Reading a nanobody interface one substitution at a time

A glutamate at the end of a helix was the landmark of this site, offering a charged tip for hydrogen bonds and a short carbon stem for packing. It belonged to the target, an HTH hxlR-type domain-containing protein from Actinomycetes. All structures and binding effects described here were predicted rather than measured, and they may be mistaken.

Target sequence: MRRERAAADAAVMPSRPPAVRCQLFWDAFEVKGWGILESTAAILGCMLPFGIGPHSCPTRVVLDHVMSRWGVLVLLALSEGTLRWGELRREVDGISEKMLASTLRTLEADGIVVRTSYPEVPPRVEYSLSPLGEELMQRMLPLVGWVAEHAEGIVEQQA

Starting nanobody: EVQLVESGGGLVRAGGSLRLSCAASLRGLEFGIGGVGWFRQDPGKEREFVAAIGWYRGTISYPDSVKGRFTISKDNARNAVYLQMNNLKPEDTAVYYCAVAYIFSSEPEKYPYWGQGTQVTVSS

Predicted starting complex, target first:
């Protein structure tokens, strides 16, 4: 499969939800066990030929949420357990209340973060990773770790 | 490949202290570790949670059985974790294991990587 089959349809594809094609291709890859380069292009192929917009393929939508500057940092803070709002804000250096609220709302809507409210006076609200969020972080933490190990060298190359 | 090496075990009298060390070689999994834990096990029993420390925030957790007596700490420069055990009791006798997990947890099922263990024996 050439990676740009969807490119011929790029101008038309943004008018359709690309999620269905990404899922169907992924299922076919798992059944047939194709090579990694072909599977990588196919898994991510729904992203490259599609245009701009909030109705992008589900893979890109989720990546935009969890790989965002604030999304990554909020998820990292929660990777070590449940936190309250104020604790999260202190752990994520530089985040505004608006950005923290927006980030948590997005991750909660994705089912990656769980918001729990306890009936106290005043109410106690806590945030934690869902089981899906834990699975995600098991995969993201190795990536973040690699970056942390190599970051000084990478940044100094630009000097 | 992840390799964990415990040291510092041995025989000590009740009331004494030991310091366990866990040196980690985390090739291929570096900086993806969500937490390091210490567990202990008597023959024929399930592994018991002893202490954990988160790699990112340094969050620390202990069960009530060791709170106030045991202290976990880490040295990021050496990729090492330590367990200071004070006021040791005969019931602390066990094989102590260092383990690493992608997510901070007190549950041994969440730890895919384990050391070989070091024997701690506390005599009356």
């Amino acid at each position: 499969m050439r990676r740009e089959r969807a490119a011929a349809d790029a101008a038309v594809m943004p008018s359709r939800p690309p999620a269905v094609r990404c899922q169907l291709f992924w299922d076919a890859f798992e059944v047939k066990g194709w090579g990694i380069l072909e599977s990588t292009a196919a898994i991510l192929g729904c992203m490259l030929p599609f245009g701009i917009g909030p109705h992008s393929c589900p893979t890109r939508v989720v990546l935009d949420h969890v790989m965002s500057r604030w999304g990554v940092l909020v998820l990292l803070a929660l990777s070590e357990g449940t936190l309250r709002w104020g604790e999260l804000r202190r752990e994520v250096d530089g985040i505004s209340e608006k950005m923290l609220a927006s980030t948590l709302r997005t991750l909660e809507a994705d089912g990656i973060v769980v918001r729990t409210s306890y009936p106290e006076v005043p109410p106690r609200v806590e945030y934690s990773l869902s089981p899906l969020g834990e699975e995600l972080m098991q995969r993201m933490l190795p990536l973040v770790g690699w970056v942390a190990e190599h970051a000084e060298g990478i940044v100094e190359q630009q000097a | 490949e992840v390799q964990l090496v415990e040291s510092g075990g041995g025989l000590v009298r009740a009331g004494g202290s030991l310091r366990l060390s866990c040196a980690a070689s985390l090739r291929g999994l570096e900086f993806g570790i969500g937490g390091v834990g210490w567990f202990r096990q008597d023959p024929g029993k399930e592994r018991e949670f002893v202490a954990a420390i988160g790699w990112y925030r340094g969050t620390i957790s202990y069960p009530d059985s060791v709170k106030g007596r045991f202290t976990i700490s880490k040295d990021n420069a050496r990729n090492a974790v330590y367990l200071q055990m004070n006021n040791l009791k005969p019931e602390d006798t066990a094989v102590y294991y260092c383990a690493v997990a992608y997510i901070f947890s007190s549950e041994p099922e969440k730890y895919p990587y384990w050391g070989q263990g070091t024997q701690v024996t506390v005599s009356s």

Numbering runs sequentially along each chain, without an antibody scheme. The glutamate was target Glu80, and the nanobody's CDR2 loop lay against it. CDR1 and CDR3 reached a second helical stretch, from target Glu134 to Glu149. Each step altered the baseline, meaning the best nanobody so far.

The first step, R57H in CDR2, scored far below the baseline. Binder Arg57 had hydrogen-bonded to the backbone of target Ala77 and lain against Glu80, Leu83 and Glu91. The variant could not be placed reliably. Histidine is shorter and usually neutral, so it probably lacked the reach and charge for this acidic patch.

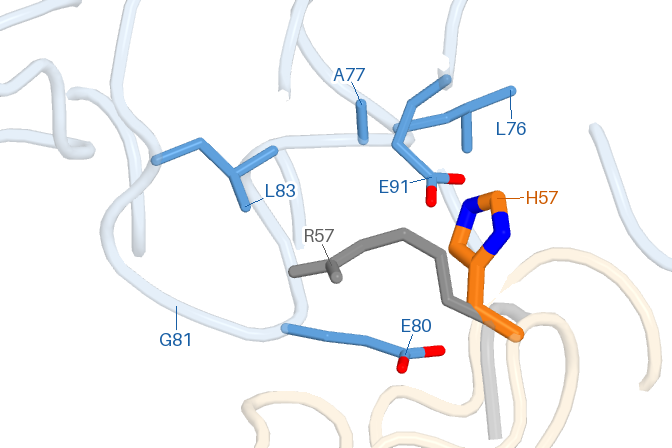
R57H, laid onto the earlier pose near target Ala77, Glu80, Leu83 and Glu91, with the old side chain gray, the new one orange and target residues blue. Here and below, any dashes link polar atoms that lie close in one sampled model; the text counts only contacts that most of the models share.

F31T and G34S in CDR1, with I103Y in CDR3, were predicted to bind worse. Binder Phe31 had rested on target Gly145 and Glu149, Gly34 had grazed Glu80 and Leu141, and Ile103 had covered Glu134 and Gln138. Lost aromatic surface or added bulk could have been responsible, but no dependable pose emerged.

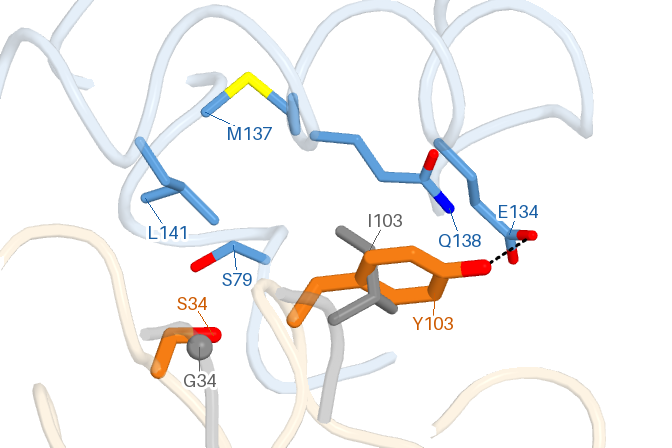
I103Y and G34S beside target Glu134, Gln138 and Leu141.

Combining R57K, G58S and I103V was expected to reduce affinity sharply. The pose was again uncertain. Lysine kept the charge but lacked arginine's broad hydrogen-bonding head, serine may have strained the backbone where binder Gly58 bonded to target Glu80, and valine offered less packing surface. Their effects could not be separated.

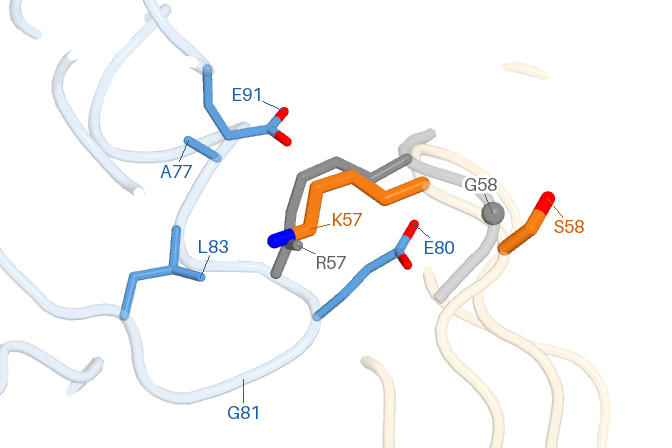
R57K and G58S near target Ala77, Glu80 and Glu91.

Y102T in CDR3 scored above the baseline and was carried forward. The tyrosine had leaned on target Gln138 and Pro142, whereas threonine made a hydrogen bond to Gln138. Binder Ile103 also shifted its packing from target Glu134 to Ser79. The new bond or the shift may have repaid the loss of the ring.

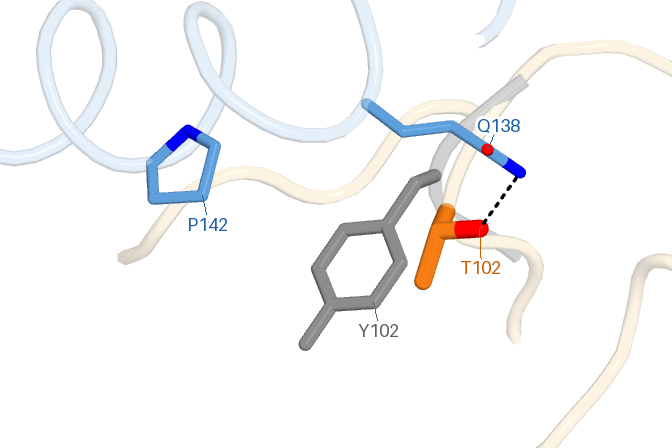
Y102T beside target Gln138 and Pro142.

With Y56R in CDR2, the nanobody was predicted to bind worse. Binder Tyr56 had touched target Leu141 and bonded through its backbone to Glu80. Removing the ring may have cost hydrophobic contact in this setting, although the arginine variant gave no trustworthy pose to examine.

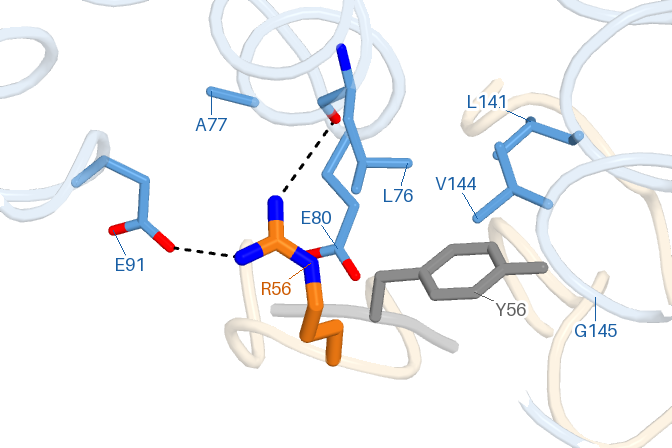
Y56R near target Glu80, Glu91 and Leu141.

W55L and T102W together scored about level with the baseline and were not kept. Binder Leu55 preserved the backbone bond to target Glu80. Trp102 traded threonine's hydrogen bond for packing on target Gln138, Leu141 and Pro142, while binder Phe31, Ile33 and Tyr56 gained contacts with target Ala148, Leu141 and Ala77, respectively. More contact brought no clear predicted gain.

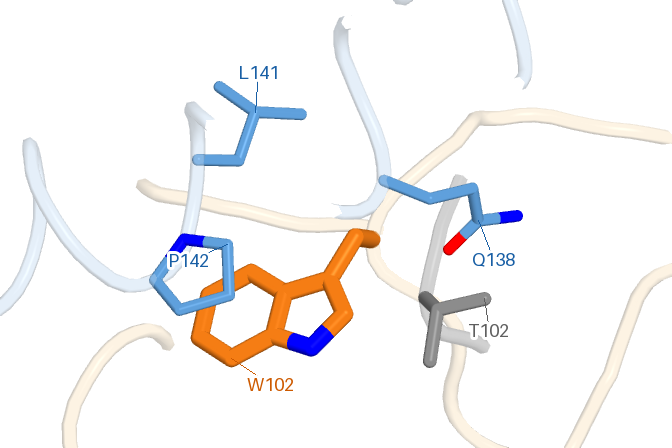
T102W against target Gln138, Leu141 and Pro142.

A large drop in affinity was expected from F31V, G34D and Y56R. Valine removed the binder ring that in this baseline lay on target Trp146, and arginine again displaced Tyr56. Aspartate put a negative charge where glycine had skirted target Glu80 and Leu141, plausibly a poor fit to both. Without a settled pose, the cause stayed open.

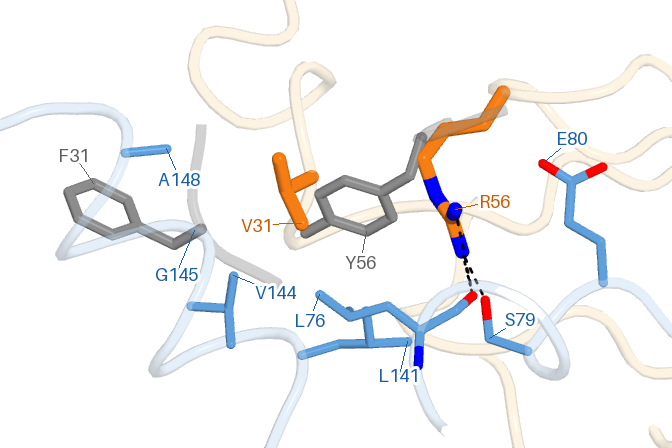
Y56R and F31V near target Glu80, Leu141, Gly145 and Ala148.

G28A in CDR1, paired with T102W, scored below the baseline. Binder position 28 made no lasting target contact either way. Trp102 covered target Gln138 and Pro142 but gave up the hydrogen bond, and binder Ile103 left target Ser79. Unlike in the previous tryptophan variant, the ring missed target Leu141, which may have mattered.

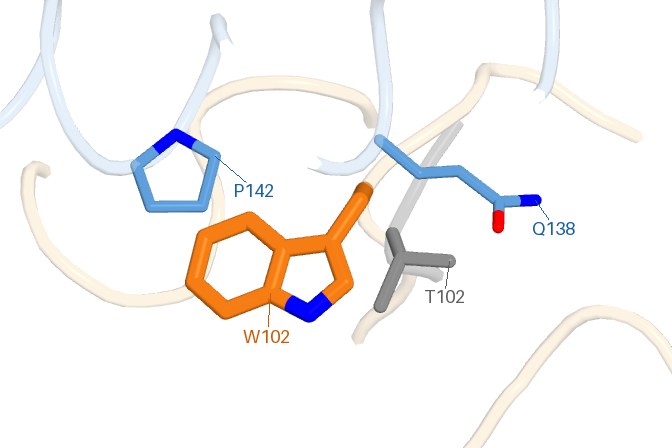
T102W beside target Gln138 and Pro142.

W55L, Y56R and T102W together were expected to enhance affinity, and they became the baseline. Binder Leu55 now only brushed target Glu80, but Arg56 kept its own backbone bond there and reached Glu91, forming a salt bridge and a hydrogen bond to its backbone. Trp102 settled on target Leu141 and Pro142. In CDR1, binder Arg27, Phe31 and Ile33 picked up target Glu149, Ala148 and Leu141, respectively.

Y56R had scored lower alone, yet it improved on the otherwise neutral pair. Perhaps Trp102 and Ile33 took over the covering of target Leu141, letting position 56 serve the acidic patch.

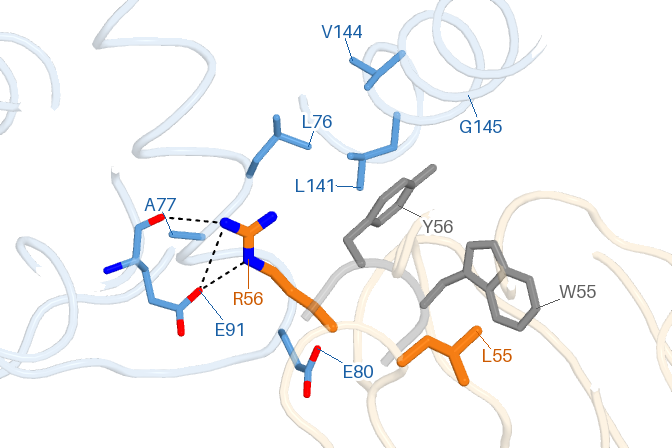
Y56R and W55L near target Ala77, Glu80, Glu91 and Leu141.

The next step, F31Y, R56N and W102F, was predicted to bind far worse. No convincing pose was found. Asparagine could not reproduce the salt bridge to target Glu91, phenylalanine offered less surface to Leu141 and Pro142, and tyrosine added a hydroxyl near Ala148 and Glu149. Any of these could have contributed.

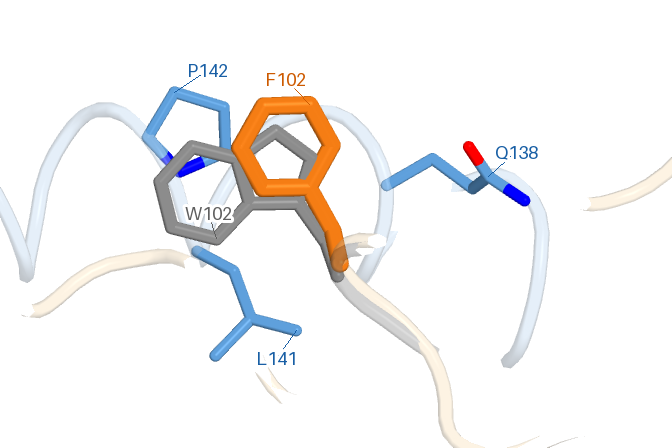
W102F near target Gln138, Leu141 and Pro142.

G28A with V36F, both in CDR1, scored far above the baseline, and both were retained. Binder Ala28 just grazed target Gly145, and position 36 had no persistent target contact before or after. Binder Leu55 regained its backbone bond to target Glu80, while Ile103 lost Ser79. These small shifts did not explain so large a gain. The pair may have steadied the loops from within, but neither was tested alone.

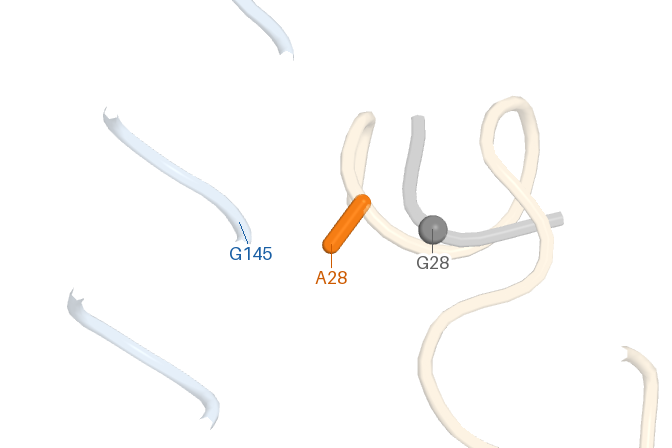
G28A beside target Gly145.

R27P, F31R and T59S were expected to reduce affinity greatly. Proline removed binder Arg27's salt bridge to target Glu149. Arg31 supplied another, but gave up phenylalanine's packing on Ala148 and Glu149. Ser59 kept threonine's contacts with target Glu80. Binder Ile33 lost target Leu141 and Val144, and Leu55 lost its Glu80 bond, suggesting that a replacement charge could not make up for a loosened loop.

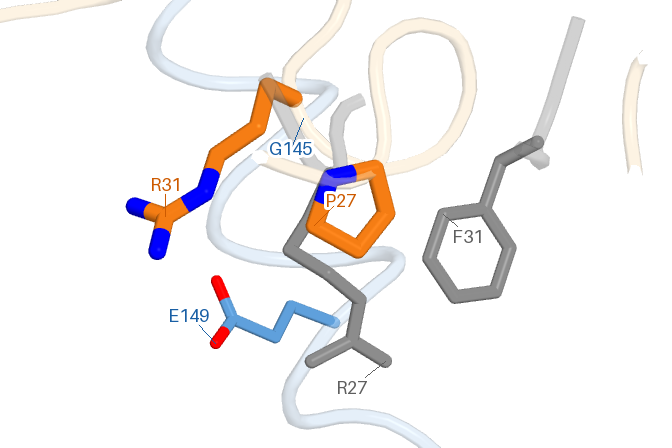
F31R and R27P near target Gly145 and Glu149, with the old binder laid onto the new pose.

I103N by itself was predicted to bind worse. Isoleucine had packed along target Glu134 and Gln138, whereas asparagine hydrogen-bonded to the Glu134 backbone. Binder Lys110 also lost its backbone bond to target Gln138. Although both target residues are polar, their carbon stems apparently suited a nonpolar neighbor.

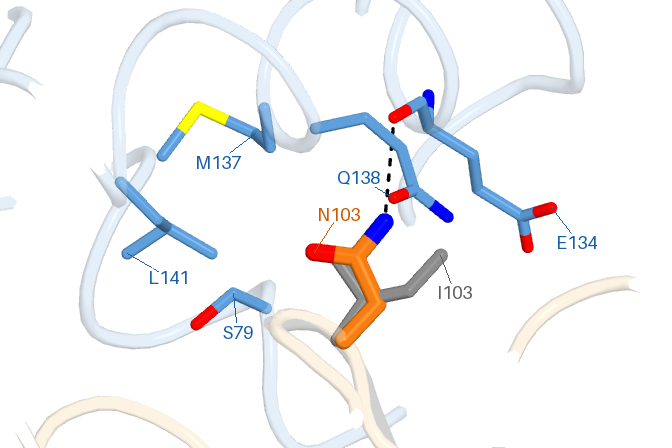
I103N beside target Glu134 and Gln138.

The combination of F31M, W102L and K110L scored far below the baseline. Binder Met31 kept target Ala148 but lost Glu149, and Leu102 still touched Leu141 and Pro142. Leu110 in CDR3 rested on target Gln138, without lysine's bond there or its salt bridge to Glu134. Binder Ile33, Leu55 and Ile103 each lost a contact, though Ile103 regained target Ser79. Lost charge and smaller packing surfaces were both plausible causes.

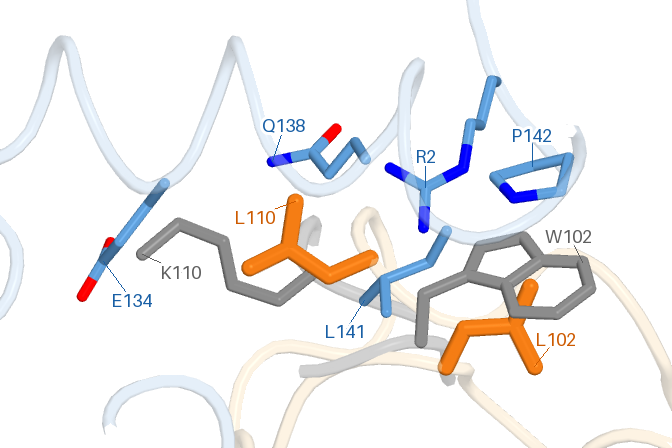
W102L and K110L near target Glu134, Gln138, Leu141 and Pro142.

For W102I with F104L, both in CDR3, the prediction was much worse binding. Binder Ile102 still met target Leu141 and Pro142, and Ile103 gained Leu141. However, Phe104 had packed on target Glu80 and made a backbone-to-backbone bond with Ser79, while leucine merely skimmed Ser79. Binder Lys110 also lost its bond to target Gln138. Shrinking both rings probably left CDR3 less firmly seated.

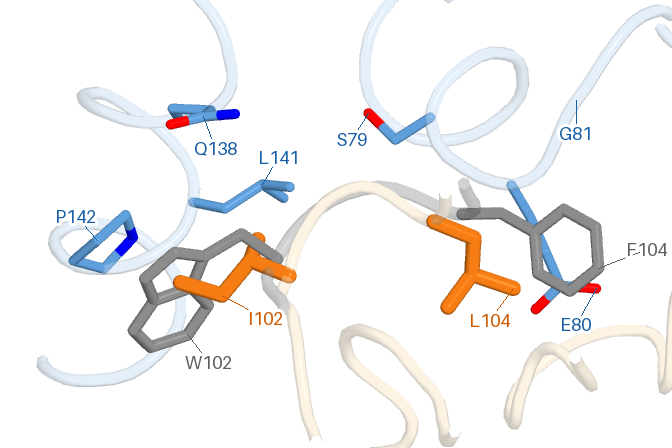
W102I and F104L near target Ser79, Glu80, Leu141 and Pro142.

The best design overall carried G28A, V36F, W55L, Y56R and Y102W relative to the start. It was predicted to bind far better than the starting nanobody, with a confidently modelled interface.

Final nanobody: EVQLVESGGGLVRAGGSLRLSCAASLRALEFGIGGFGWFRQDPGKEREFVAAIGLRRGTISYPDSVKGRFTISKDNARNAVYLQMNNLKPEDTAVYYCAVAWIFSSEPEKYPYWGQGTQVTVSS

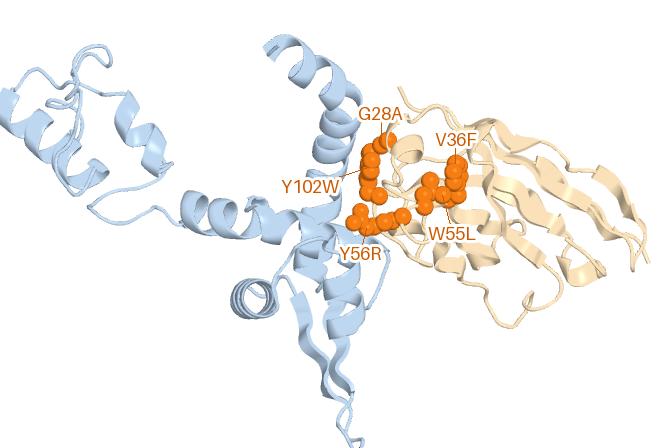
The whole final complex, with the target pale blue, the binder pale orange and side chains that differ from the start as orange spheres.

The predictions favored a binder that wrapped target Glu80 in backbone hydrogen bonds from positions 55 to 59, supported by the Thr59 hydroxyl and the Phe104 ring. They favored arginine at binder position 57 and, alongside Leu55 and Trp102, at 56 opposite target Glu91. Positive partners also met target Glu134 and Glu149, through binder Lys110 and Arg27.

Between these charges, the preferred surface was nonpolar: binder Trp102 and Ile33 over target Leu141, Ile103 along Glu134 and Gln138, and Phe31 against Ala148. Ala28 and Phe36 were favored as a pair. The clearest things to avoid were histidine at binder position 57 and asparagine at 103. Combinations that removed a salt bridge or replaced Phe31 or Phe104 also scored lower, though the individual causes remained uncertain.